Tuning a small binder against a bacterial mRNA interferase

The target is an mRNA interferase from Bacillota, a member of a family of bacterial enzymes that cut messenger RNA. The binder is a 63-residue miniprotein with two helices joined by a loop.

Target sequence, possibly one domain of the full protein: MKRGEVYLADLSPVQGSEQGGKRPVVIIQNNVGNRHSPTVIVAAITGKINKAKIPTHVEISKEAYKLDMDSVILLEQIRTVDKTRLQEKLTYLDEDKMREVNEALKVSLELEPKKKRKKNKTNRK

Starting binder sequence: SDEELLREIYALIKTLERMLRYLRNGEVWEGYYGDLSPAELEREYRSYRRQLRRLLREYARRN

A model of the two together, with the target as the first chain:
């Protein structure tokens, strides 16, 4: 198990608005923890695409990553789970996609100062 | 290669089988497929059916 790998996992039971059931998850825990801990930290993946840009969501295409559907990684839906909840490895995310995951995770957990927001607005796309 | 094309066809058939099993009884990958409405899932299913037809035509063209 390594950071950036995607597994099928059973996230049941859950309560309320928690993302549960059998679904893809991506490992976001560092690899020292992945080697030595009985648990891993994961983010849930959904096939429900939201048209609005949400800064804690990262889109992944079914063609690029061999998923059944175009999907979204939900960096606000993170959990610590026992490794035995992870079933088969489905795919892995490349370094560029993991960079997007890292940025979304920083937003989700408020891990960086917001000093350079204006630069993103001026890059005429 | 023909081998890579056959692997893609097989994977796509497996995906379609999982979608049908979910639609029939709801127990396969229920957190993942269950996030979609029936209409959304039907749209994905039809998209995969079209892709499968395209790959099968390509295989027949080569052989």
């Amino acid at each position: 198990m390594k950071r950036g790998e995607v597994y099928l996992a059973d996230l049941s039971p859950v309560q309320g608005s928690e993302q549960g059931g059998k679904r893809p998850v991506v490992i976001i825990q560092n690899n020292v923890g992945n080697r030595h801990s009985p648990t891993v930290i994961v983010a849930a993946i959904t096939g429900k695409i939201n048209k609005a840009k949400i800064p804690t969501h990262v889109e992944i295409s079914k063609e690029a990553y061999k998923l059944d559907m175009d999907s979204v990684i939900l960096l606000e839906q993170i959990r610590t789970v026992d490794k035995t909840r992870l079933q088969e490895k489905l795919t892995y995310l490349d370094e560029d996609k993991m960079r997007e995951v890292n940025e979304a995770l920083k937003v989700s957990l408020e891990l960086e100062p917001k000093k350079k927001r204006k630069k993103n607005k001026t890059n005429r796309k | 290669s023909d081998e890579e094309l056959l692997r893609e066809i097989y994977a796509l058939i497996k995906t379609l089988e999982r979608m049908l099993r979910y639609l029939r009884n709801g127990e396969v990958w229920e957190g993942y497929y269950g996030d979609l409405s029936p209409a959304e899932l039907e749209r994905e299913y039809r998209s995969y059916r079209r892709q499968l037809r395209r790959l099968l035509r390509e295989y027949a063209r080569r052989n």

The site on the target includes strand residues such as L8, K22, R23, P24, T46, S71 and L90, the loop from K66 to D70, other loop residues such as G47, K48 and E88, and helix residues K62 and E63. Every structure and every effect on binding described here is computed, not measured.

Each variant is made from the running best and compared with it. At first that is the starting design, which has no reliably predicted position on the target.

The first variant changes Y to M at position 32, in the binder's loop, and E to W at position 44, in its second helix. The predicted binding verdict: worsened. One change gives up an aromatic ring and the other trades a charge for bulk, but neither design docks convincingly, so contacts cannot explain the drop. Both changes are discarded.

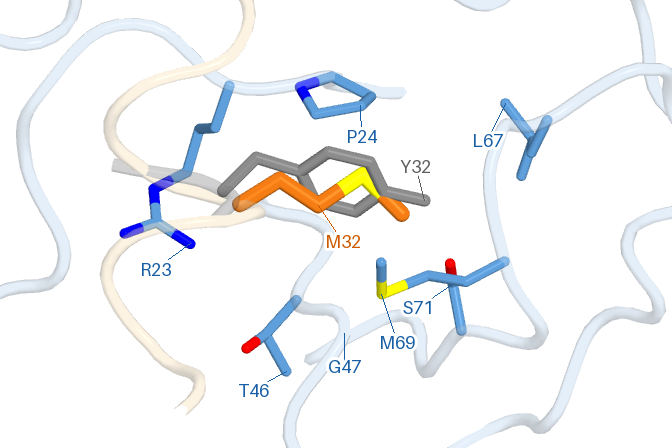
Y to M at position 32 near target P24, L67 and M69, with the old side chain gray, the new one orange and target residues blue. These views use one predicted model apiece and draw its polar contacts as dashes; a bond that most other predictions lack is treated as absent in the text.

When Y to N at position 32 and L to I at position 36 are introduced, the modelled complex is weaker. The loop swaps a ring for a small polar amide and reshapes a greasy side chain. There is still no trustworthy pose to interpret, and neither is kept.

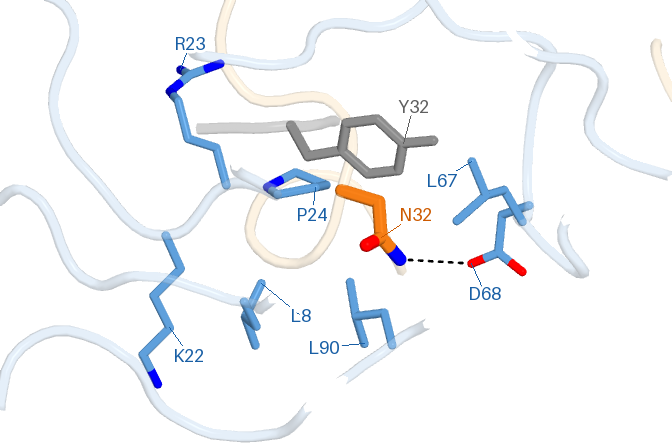
Y to N at position 32, with target K22, R23, P24 and L67.

With R to E at position 18 in the first helix, plus E to K at position 40 and E to F at position 44 in the second, the binder is expected to grip worse. Its placement remains uncertain, so the two charge reversals and the new ring cannot be judged separately. The starting design stays.

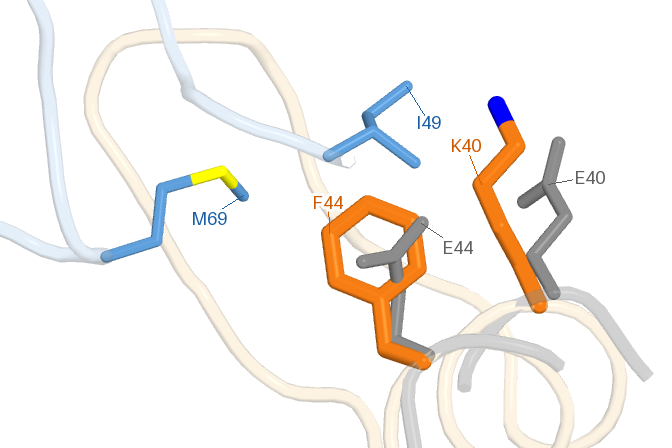
E to F at position 44 and E to K at position 40 near target I49 and M69, with the old binder laid onto the new pose.

Next is L to Y at position 36 alone, and predicted binding holds steady. Tyrosine offers the loop a ring and a hydroxyl, but the binder still finds no definite seat. The change is not adopted.

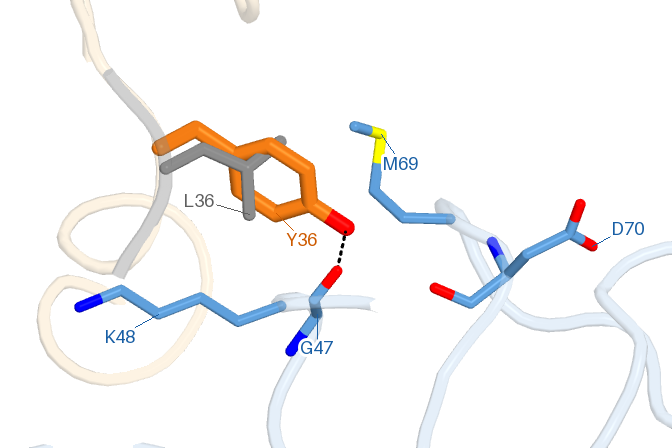
L to Y at position 36, with target G47, K48, M69 and D70.

When Y to W at position 32 and Q to R at position 51 are introduced, the predicted complex is tighter. A clear pose now appears. The binder's W32 lies against target P24, L67, D68, M69 and L90 and hydrogen bonds to target S71. Tryptophan's broad ring suits this partly greasy patch, and its NH can donate a hydrogen bond. R51, in the second helix, makes no lasting contact, so W32 is the likelier cause, though the two are not tested apart. Both enter the running best.

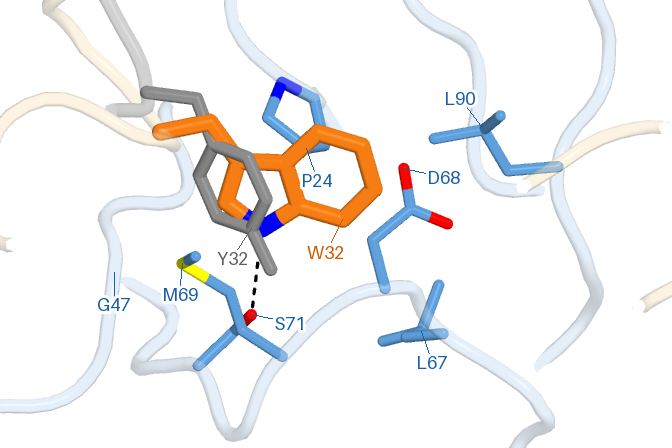
Y to W at position 32, with target P24, L67, D68, M69, S71 and L90.

With T to I at position 15, in the first helix, the binder is predicted to grip better. Threonine hydrogen bonds to target D68 and rests against it, while isoleucine keeps only the packing. Perhaps the extra nonpolar surface is worth more than the lost bond, and isoleucine also tends to suit a helix better. I15 is carried forward.

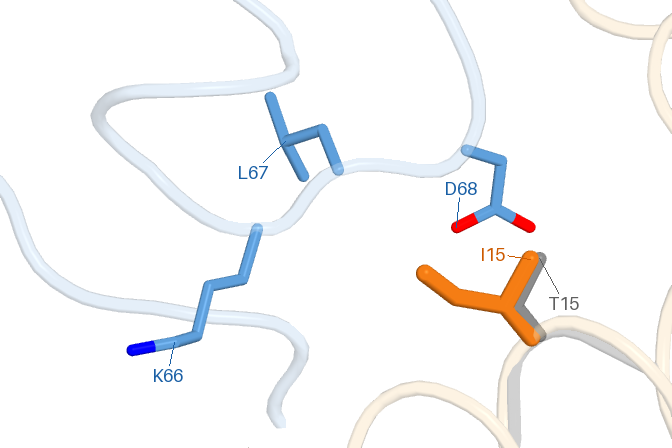
T to I at position 15, with target K66, L67 and D68.

For R to E at position 21 together with D to N at position 35, the computed verdict is much worse. Before, the binder's R21 only grazes target E88, whereas its loop residue D35 hydrogen bonds to target T46 and the backbone of G47 and packs against G47 and K48. Afterward there is no dependable pose. Asparagine may be a poorer hydrogen bond acceptor here, or the new glutamate may repel target E88. Both changes are dropped.

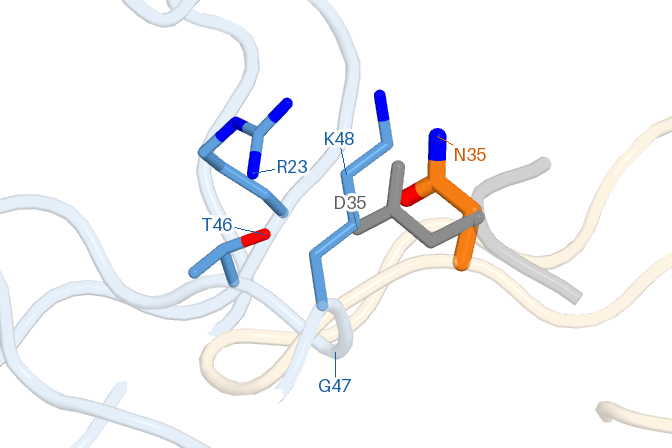
D to N at position 35 beside target T46, G47 and K48, with the variant laid onto the earlier pose.

When W to D at position 29 is introduced in the loop, the modelled complex is essentially no different. The tryptophan's packing on target L8 and K22 goes, and the aspartate sits near the like charge of target D10. Meanwhile the binder's W32 gains a backbone hydrogen bond with target K22, which may offset those costs. The running best is unchanged.

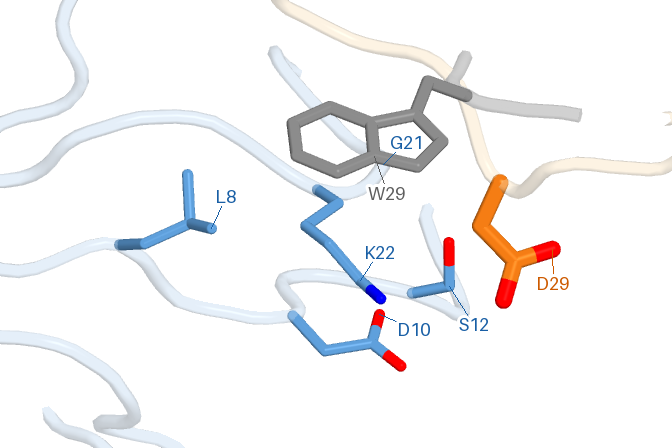
W to D at position 29, with target L8, D10 and K22.

With R to E at position 18, this time alone, the binder is expected to grip far worse. The arginine forms salt bridges with target D68 and E88 and packs against E88 and L90. With glutamate, the binder no longer docks reliably. A negative charge between acidic neighbors would turn attraction into repulsion, the likely reason for the loss. R18 stays.

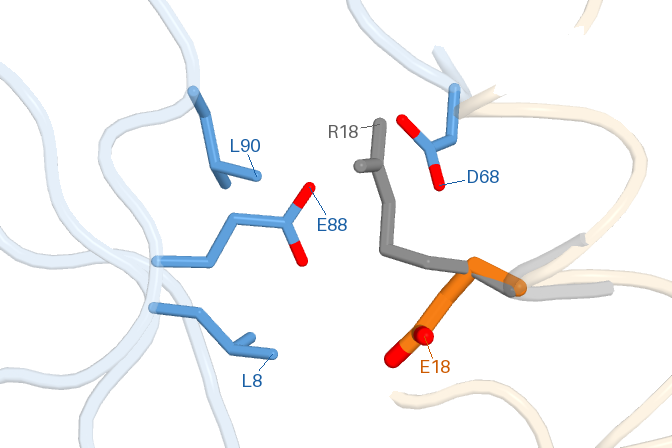
R to E at position 18 among target D68, E88 and L90, with the variant laid onto the earlier pose.

The next variant changes R to W at position 21 and G to Y at position 31, and predicted binding worsens sharply. The binder's R21 only skims target E88, and its G31 lies lightly against target G20, K22 and R23. The variant has no credible pose. A tyrosine may not fit where the loop runs so close to the target, but the change at position 21 could equally be responsible. Neither is kept.

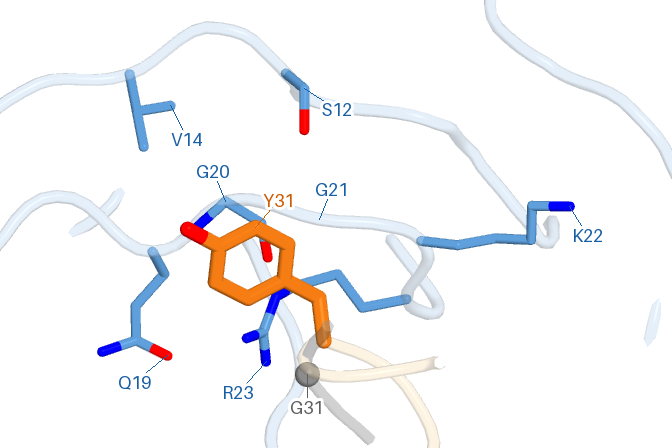
G to Y at position 31 near target G20, G21, K22 and R23, with the variant laid onto the earlier pose.

When E to D at position 30 and Y to H at position 48 are introduced, the computed complex is tighter. In the loop, E30's backbone hydrogen bond with target K22 gives way to D30's light touch on target G20 through R23. In the second helix, Y48 hydrogen bonds to the backbone of target L67 and D68, and the smaller H48 keeps the bond to D68 and the packing against it. These contacts do not explain the gain. Both changes join the running best.

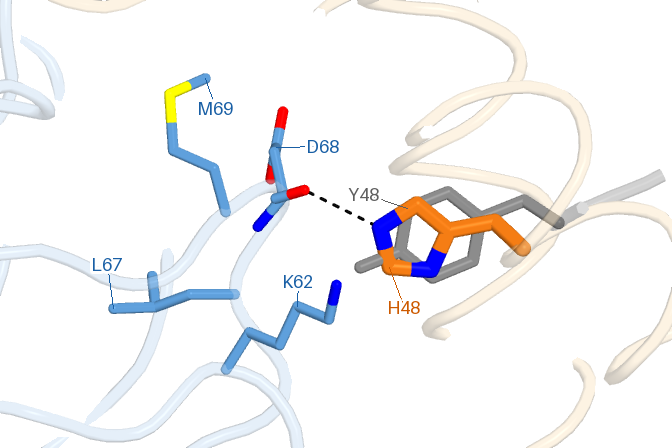
Y to H at position 48, with target K62, L67, D68 and M69.

With R to D at position 7 and L to Y at position 36, the binder is predicted to grip better. R7, in the first helix, has no steady contact, while D7 brushes the oppositely charged target K66. L36 packs on target M69, and Y36 keeps that contact, reaches target G47 and hydrogen bonds to the backbone of target D70. The binder's L41 also settles against M69, though its D35 stops packing on G47.

The same tyrosine made no difference earlier, so it may need an already seated loop to be useful, although D7 could share the credit. Both are carried forward.

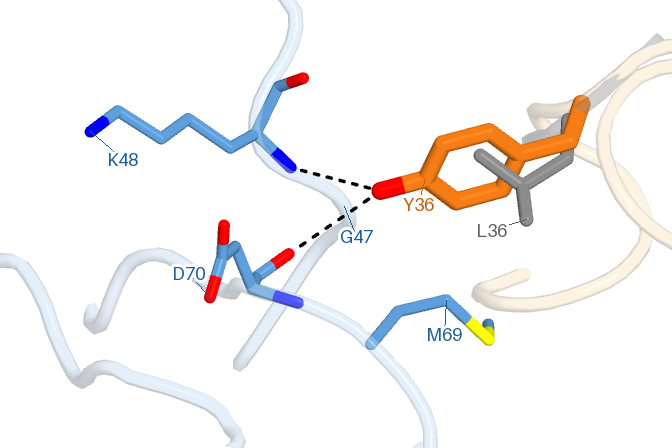
L to Y at position 36, with target G47, K48, M69 and D70.

Three changes now come together: W to D at position 29, E to S at position 44 and S to E at position 47. The predicted verdict: improved. D29 trades the tryptophan's packing on target L8 and K22 for a backbone hydrogen bond with K22. E44 loses its salt bridge with target K62, but S44 packs on K62, stays against M69 and hydrogen bonds to the backbone of target D68. Position 47, previously out of contact, takes over the salt bridge, despite the nearby like charge of target E63.

Elsewhere, the binder's D35 regains its packing on target G47, Y36 bonds to target S71 and H48 to the backbone of target L67. The binder's A11 loses touch with target K66, and its E27 loses a salt bridge with target K22. Moving the acid one helical turn may let the helix sit closer, but no single change can be credited. All three are kept.

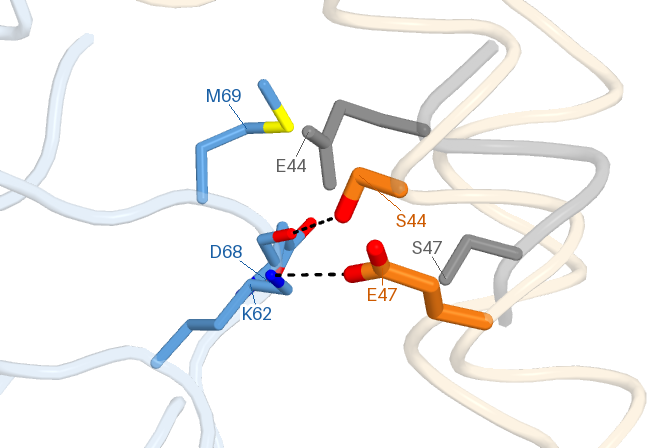
E to S at position 44 and S to E at position 47, with target K62, D68 and M69.

When G to A at position 31 and A to E at position 39 are introduced, the modelled complex is about as tight as before. The backbone of G31 hydrogen bonds to target K22 and R23. Alanine keeps the K22 bond, loses the one to R23 and packs on target G21, plausibly an even trade. Position 39, in the second helix, makes no steady contact either way. Neither change is adopted.

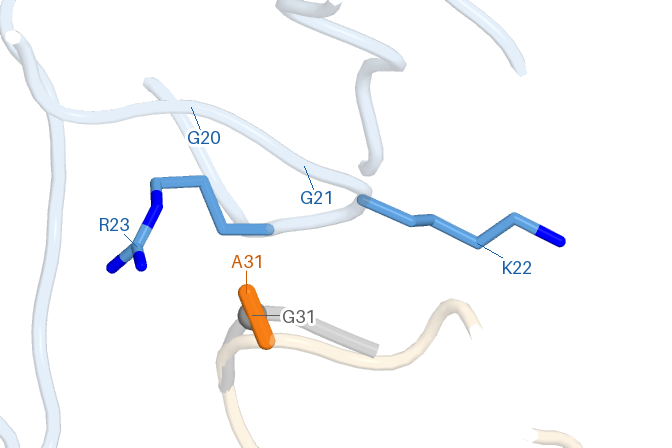
G to A at position 31, with target G20, G21, K22 and R23.

With W to L at position 32 and Y to L at position 33, the binder is expected to grip far worse. W32 covers target R23, P24, L67, D68 and L90 and hydrogen bonds to S71, while Y33 packs against and hydrogen bonds to target D68. With leucines, no reliable pose remains. Their side chains are smaller and cannot hydrogen bond, so greasiness alone seems insufficient for this pair. Both rings stay.

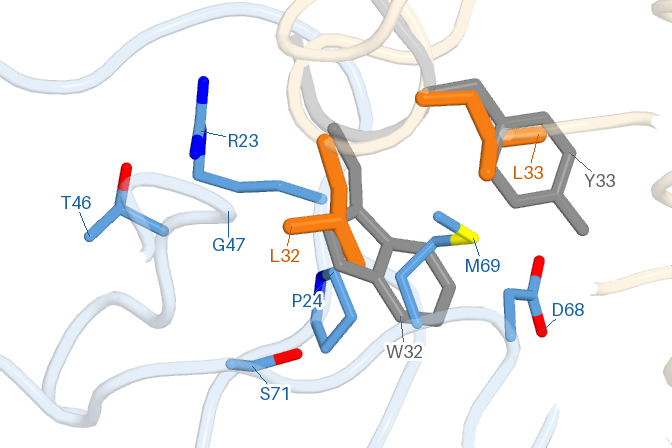
W to L at position 32 and Y to L at position 33, with target R23, P24, D68 and S71.

For K to R at position 14 with G to A at position 31, computed binding is steady. Either basic residue in the first helix only grazes target E88. Alanine again exchanges the bond to target R23 for packing on G21, and the binder's H48 stops packing on target D68. A methyl group seems tolerable at position 31, but the running best stands.

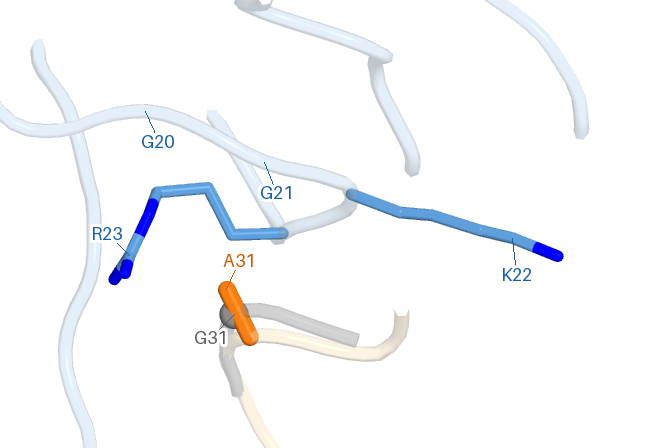
G to A at position 31, with target G20, G21, K22 and R23.

When K to R at position 14 is introduced with N to G at position 25, the predicted complex is no different. Position 14 still makes only glancing contact with target E88, and position 25, also in the first helix, has no lasting contact before or after. The binder's E27 recovers its salt bridge with target K22, without evident benefit. Neither change is kept.

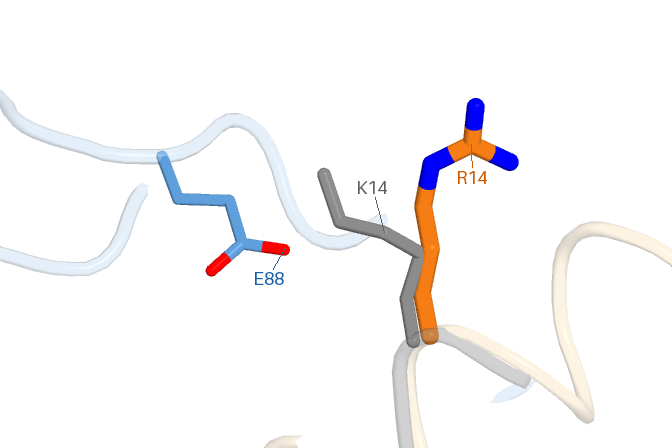
K to R at position 14, with target E88.

The best design overall is therefore the variant that brought in D29, S44 and E47, which also carries D7, I15, D30, W32, Y36, H48 and R51. It is predicted to bind far better than the start, and its modelled interface is confident.

Final binder sequence: SDEELLDEIYALIKILERMLRYLRNGEVDDGWYGDYSPAELERSYREHRRRLRRLLREYARRN

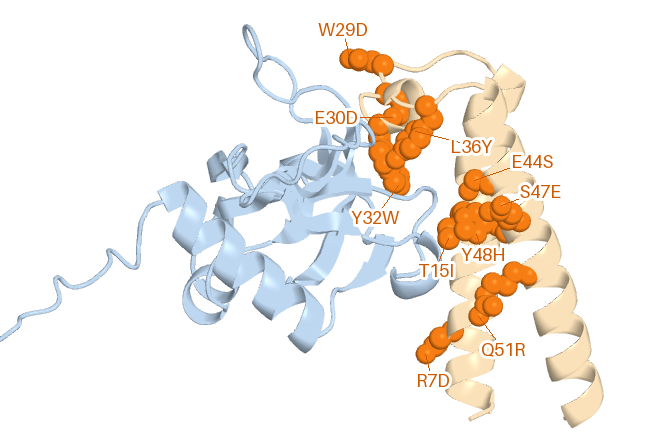
The final complex, with the target pale blue, the binder pale orange and side chains that differ from the start shown as orange spheres.

The predictions favor a binder that surrounds target D68 and its neighbors. From the first helix, that means a positive R18 bridging target D68 and E88, with nonpolar I15 and M19 packed against D68. In the loop, they favor aromatics that can also hydrogen bond: W32 on the patch around target P24, L67 and L90, Y33 at D68, and Y36 by M69, D70 and S71. Position 31 is best kept small, with the loop's backbone pairing with target K22, and D35 supplies hydrogen bonds to target T46 and G47. Along the second helix, the favored combination is greasy L41 against target M69, compact polar S44 and H48 bonding to the target's backbone, and acidic E47 facing target K62.

The clearest thing to avoid is a negative charge at position 18. The predictions also disfavor replacing both rings at 32 and 33 with leucine. Bulk at 31, losing the acid at 35 and replacing R21 all call for caution, although each was tried only alongside another change.